Editing a minibinder against a Bifidobacterium simiarum phosphohydrolase

Target phosphohydrolase: MARKQTQPSTFASLDTYELPVVREYSAGGLIFDDQDRVAIIARHSRSGHLEWCLPKGHIEKGETPEQTAVREVHEETGILGEVITSIATIDYWFTGTTQRVHKLVHHYALRMIGGELTVEGDPDHEAEDAIWVRFDDLNDVLSYPNERRIAWLYARKHKK

Starting binder, 64 residues: MSEEEIYRIFEKAKKLFKKIYGDSLDMSGFILWVDTDNKLYVQNINKSLKVEVDENGDVRLVKE

The site on the target included strand residues Arg23, Tyr25, Ile87 to Trp93, His102, Leu104 and His106, along with helix residues Pro65, Asn146, Arg149, Leu153, Arg156 and Lys157. The binder laid its first helix against this sheet and paired its first strand with the target's Thr89 and Asp91.

All structures and outcomes here came from computation, with no assay behind them. Each design was built on the best one so far, the current lead, and compared with it. Edited residues belong to the binder, and their contact partners to the target.

The first design made Phe10→His and Lys14→Arg in the first helix, for a large predicted loss. Phe10 had packed against the target's Thr89, Asp91 and Leu104, whereas the smaller, more polar histidine reached only Asp91. Arg14 kept the positive charge but lost lysine's salt bridge to Asp91 and merely grazed Trp93. Either change could have contributed.

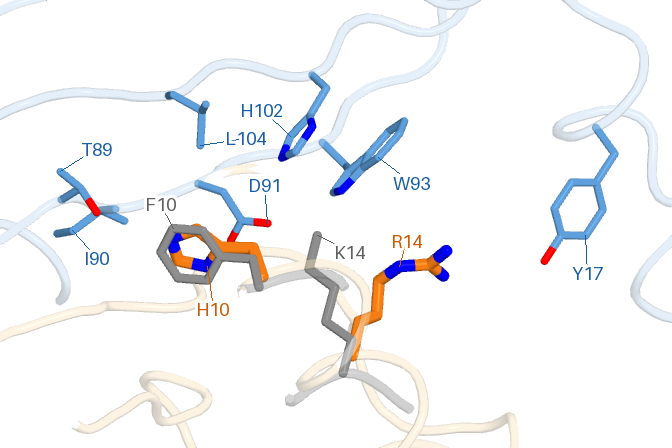
Phe10→His and Lys14→Arg near target Thr89, Asp91 and Leu104, with old side chains gray, new ones orange and target residues blue. In every panel, a dashed line is a polar contact in that particular model; only those that persist from model to model count as bonds in the text.

Phe10→Lys with Glu11→Asn was predicted to impair binding severely. No reliable pose emerged, so the new contacts could not be read. Glu11 had lacked a steady partner, making the replacement of the Phe10 ring with a flexible, charged chain the likelier cause.

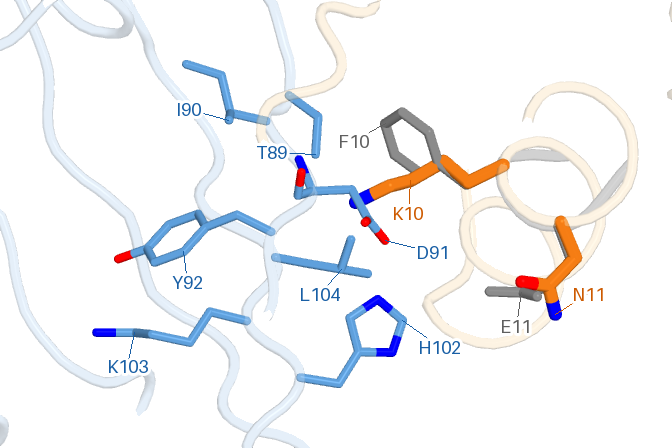
Phe10→Lys and Glu11→Asn, overlaid on the earlier pose, near target Thr89, Asp91 and Leu104.

Tyr7→Trp in the helix and Gly29→Glu in the first strand left predicted binding about level. Tryptophan kept tyrosine's packing on the target's Arg23 and His102 and added Leu104. Glu29 packed on Tyr92 and hydrogen-bonded to Asn146, both of which glycine had only brushed. The binder's Glu4, however, lost its salt bridge to Arg23. The added contacts brought no net benefit, and the starting binder stayed the current lead.

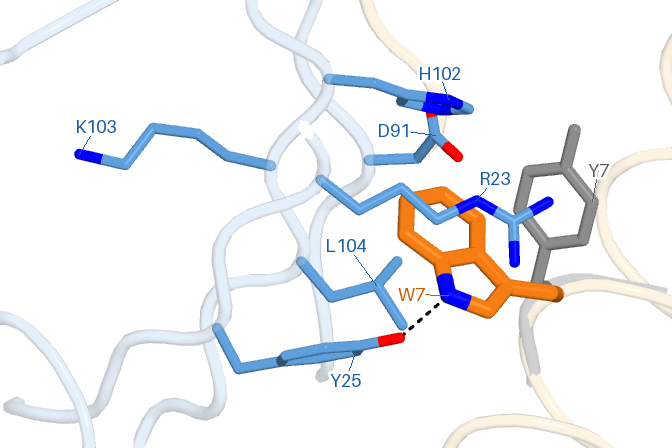
Tyr7→Trp beside target Arg23, His102 and Leu104.

Two loop edits, Ser28→Trp and Thr36→Glu, gave a large predicted loss. Serine had lightly touched the target's Tyr92 and Trp93, but the bulky tryptophan found no steady partner. Glu36 gave up threonine's packing on Lys157 without forming a salt bridge, and the binder's neighbouring Asp35 lost its own bridge to Arg156.

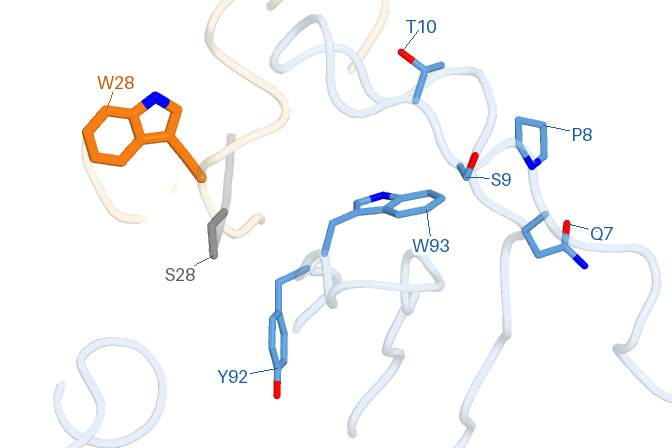
Ser28→Trp near target Tyr92 and Trp93.

Asp26→Ser in a loop and Trp33→Tyr in the first strand were predicted to improve binding. Neither residue at 26 held a steady contact, and tyrosine packed on the target's Ala88 and Leu153 just as tryptophan had. The binder's Ser28 now packed on Trp93. The smaller ring or the altered loop may have let the strand settle better, though the contacts offered little explanation. Both edits entered the current lead.

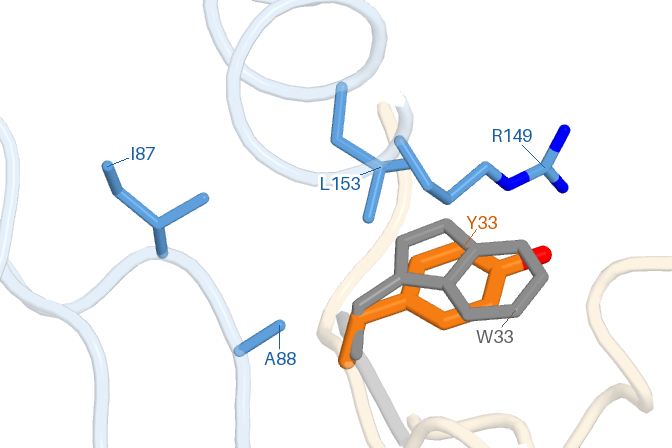
Trp33→Tyr beside target Ala88 and Leu153.

Next came Phe30→Asn and Asp35→Gln, both in the first strand, and a predicted loss. Asn30 kept the backbone pairing with the target's Asp91 and added hydrogen bonding to it. Neutral glutamine could not retain the salt bridge to Arg156, however, and the binder's Ile31 shifted from Ala88 and Leu153 toward Arg149. The new polar contacts apparently did not repay what was surrendered.

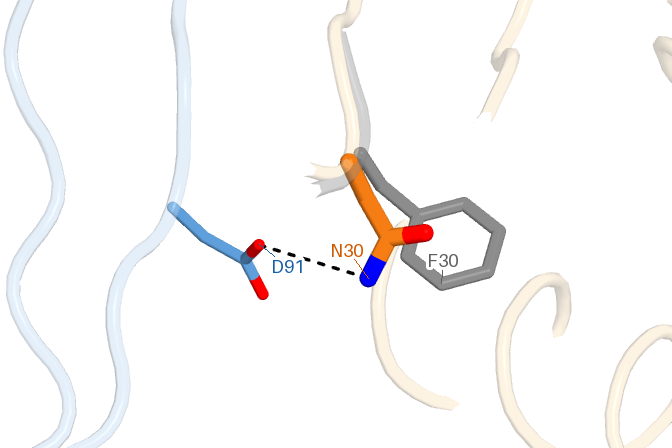
Phe30→Asn beside target Asp91.

Combining Phe10→Lys with Asp35→Gln produced a large predicted loss. The design could not be placed on the target with confidence. It lacked both the ring that had covered the target's Thr89 and Leu104 and the charge that had paired with Arg156, and each edit had already appeared in a weaker design.

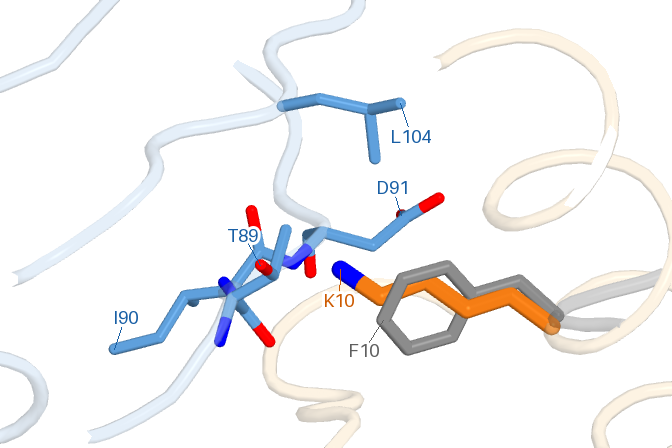
Phe10→Lys, overlaid on the earlier pose, near target Thr89, Asp91 and Leu104.

Tyr7→Phe with Phe30→Asn was predicted to impair binding greatly. Again there was no trustworthy pose. The first edit removed only a hydroxyl from the ring lying on the target's Arg23 and His102, while the second put a small polar group on the pairing strand. Their effects could not be separated.

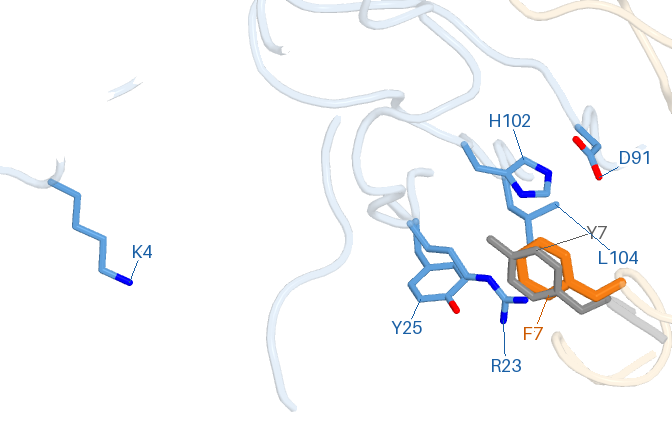
Tyr7→Phe near target Arg23 and His102.

Glu3→Ile and Ile6→Lys, early in the first helix, brought a predicted gain. Ile3 gave up glutamate's hydrogen bond to the target's His106 but kept the packing on Tyr25 and reached Pro65, both suitable partners for a nonpolar side chain. Lys6 left isoleucine's contact with Leu104 to pack against and hydrogen-bond with Thr89 and His106. In effect, the polar role moved one turn along the helix. Elsewhere, the binder's Asn38 gained a hydrogen bond to Lys157 as Val34 lost one. This design became the current lead.

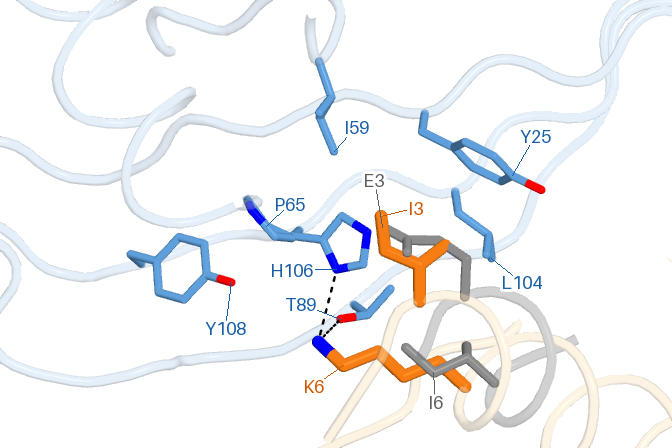
Glu3→Ile and Ile6→Lys among target Tyr25, Pro65, Thr89 and His106.

Tyr7→Trp, now paired with Ser28→Leu, gave a predicted loss. Tryptophan spread onto the target's Tyr25 and Leu104 but dropped tyrosine's hydrogen bond to Arg23. Leucine lost serine's packing on Trp93 and its hydrogen bond to that residue's backbone, and the binder's Gly29 came unpaired from Asp91. Since Trp7 had been tolerated earlier, crowding at 28 was a plausible cause.

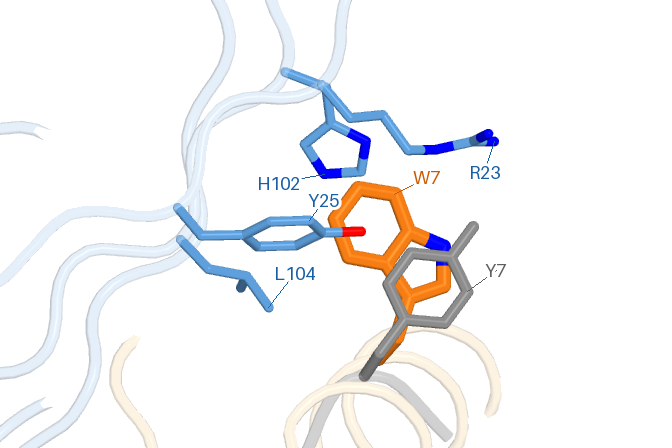
Tyr7→Trp among target Arg23, Tyr25, His102 and Leu104.

The adjacent strand edits Phe30→Ala and Ile31→Leu led to a large predicted loss. Residue 30 had paired with the target's Asp91, and Ile31 had packed against Ala88, Ile90 and Leu153. With no dependable pose, the cause was uncertain, but both replacements favor strands less than the originals do.

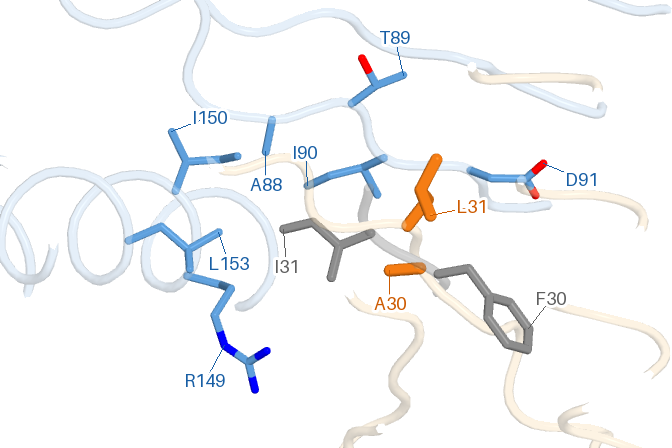
Phe30→Ala and Ile31→Leu, overlaid on the earlier pose, near target Ala88, Ile90, Asp91 and Leu153.

Phe10→Ser with Phe30→Leu was also predicted to impair binding heavily. The modelled pose was too uncertain to interpret. Serine was probably too small to cover the target's Thr89 and Leu104 as Phe10 had, and the strand lost its ring at 30 at the same time.

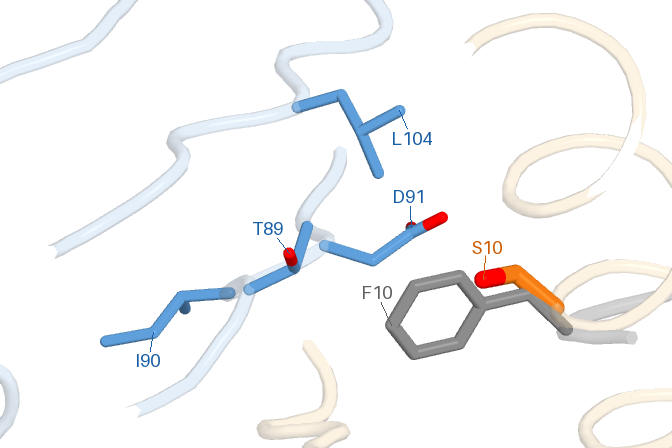
Phe10→Ser near target Thr89, Asp91 and Leu104.

Val34→Glu in the first strand and Asn44→His in the second yielded a predicted gain. Valine had only skimmed the target's Lys157, whereas the longer, negatively charged glutamate packed against it and formed a salt bridge. Position 44 had no steady partner before or after, so Glu34 was the likelier source of the gain. Both edits were carried into the current lead.

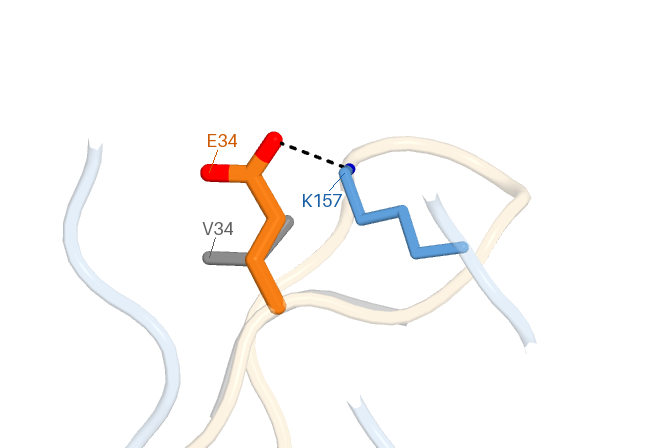
Val34→Glu beside target Lys157.

Phe10→Leu with the reversal Glu34→Val resulted in a predicted loss. Although hydrophobic, leucine reached only the target's Asp91 and missed Thr89 and Leu104, suggesting that the ring's size and shape mattered. Valine gave up the salt bridge to Lys157, and the binder's Asp35 and Asn38 lost their hydrogen bonds to that lysine too.

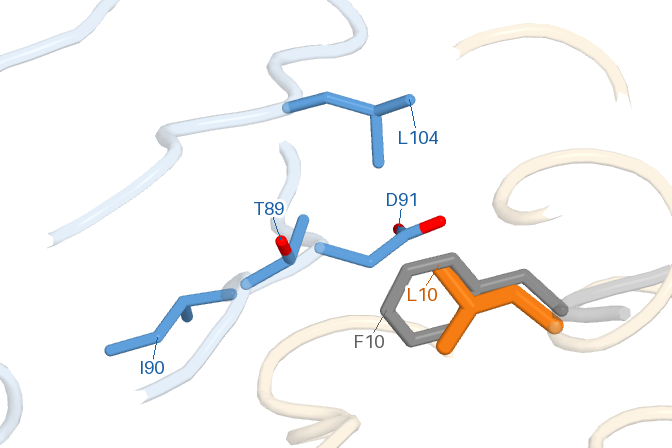
Phe10→Leu near target Thr89, Asp91 and Leu104.

Another reversal, Tyr33→Trp, together with Asn38→Gly in the second strand, gave a large predicted loss. Tryptophan still packed on the target's Ala88 and Leu153. Glycine lost asparagine's hydrogen bond to Lys157, and the binder's Glu34 and Asp35 also loosened their hold on that residue. A more flexible backbone may have unsettled the cluster, though the larger ring could have shared the blame.

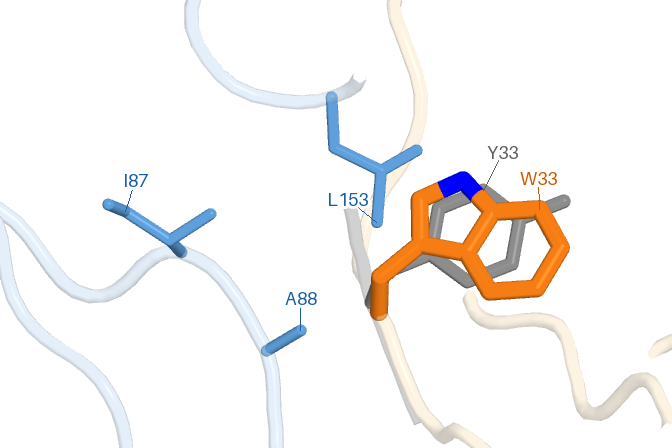
Tyr33→Trp beside target Ala88 and Leu153.

Glu11→Asp in the helix and Phe30→Ile in the strand were predicted to impair binding. The shorter Asp11 no longer sat close to the like charge of the target's Asp91, and Ile30 kept the backbone pairing, so the contacts did not explain the result. Phe30 may have supported the binder's own fold, and aspartate suits a helix less well than glutamate.

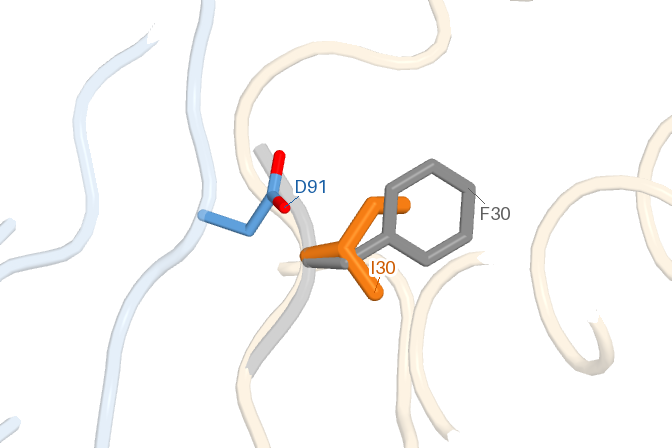
Phe30→Ile beside target Asp91.

The helix edits Lys6→Leu and Glu11→Leu made no appreciable difference to predicted binding. Leu6 lost lysine's hydrogen bonds to the target's Thr89 and His106, only brushing Leu104 and His106. Leu11 had no steady partner but removed the negative charge near Asp91. These effects may have cancelled, and the current lead was kept.

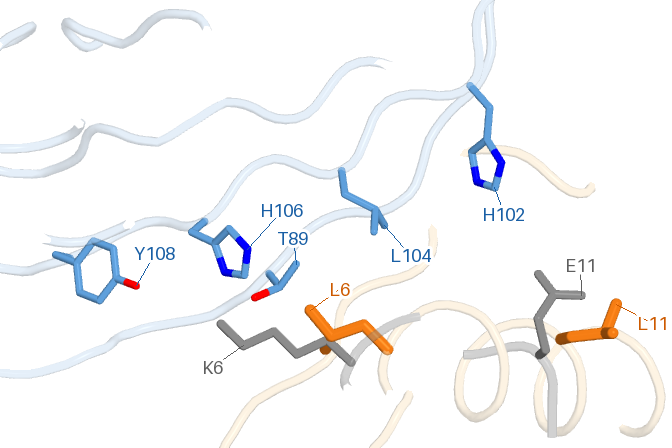
Lys6→Leu and Glu11→Leu near target Thr89, Leu104 and His106.

The best design overall carried Glu3→Ile, Ile6→Lys, Asp26→Ser, Trp33→Tyr, Val34→Glu and Asn44→His. It had a confidently modelled interface and showed a large predicted gain over the starting binder.

Final binder: MSIEEKYRIFEKAKKLFKKIYGDSLSMSGFILYEDTDNKLYVQHINKSLKVEVDENGDVRLVKE

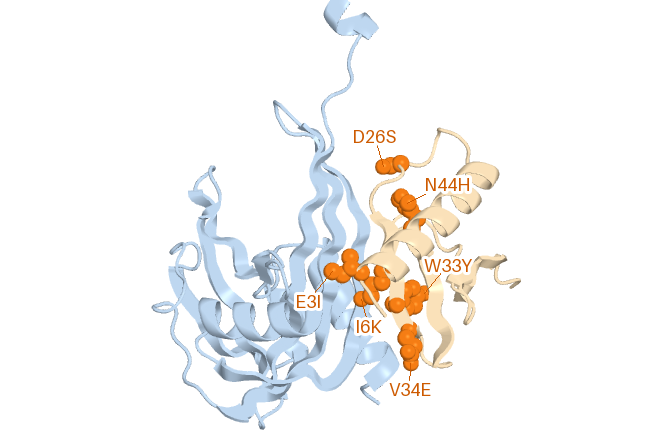
The final complex, with the target pale blue, the binder pale orange and side chains that differ from the start shown as orange spheres.

For this target, the predictions favored a binder strand paired with Thr89 and Asp91, with Ile31 and Tyr33 forming a hydrophobic patch against the target's Ala88 and Leu153. On the binder's helix, they favored Phe10 over the target's Thr89 and Leu104, Tyr7 on His102, and Lys14 opposite Asp91. Nonpolar Ile3 suited the target's Tyr25 and Pro65 when accompanied by Lys6, although that lysine was not shown to be essential. The target's basic Arg156 and Lys157 were best met by the binder's acidic Glu34 and Asp35, supported by polar Asn38.

The predictions argued against replacing the binder's Phe10 or Phe30, putting bulk in place of Ser28, or stripping away the partners of the target's Arg156 and Lys157. Because edits always came in pairs, these preferences remained inferences about individual positions, and additional contacts alone did not guarantee a predicted gain.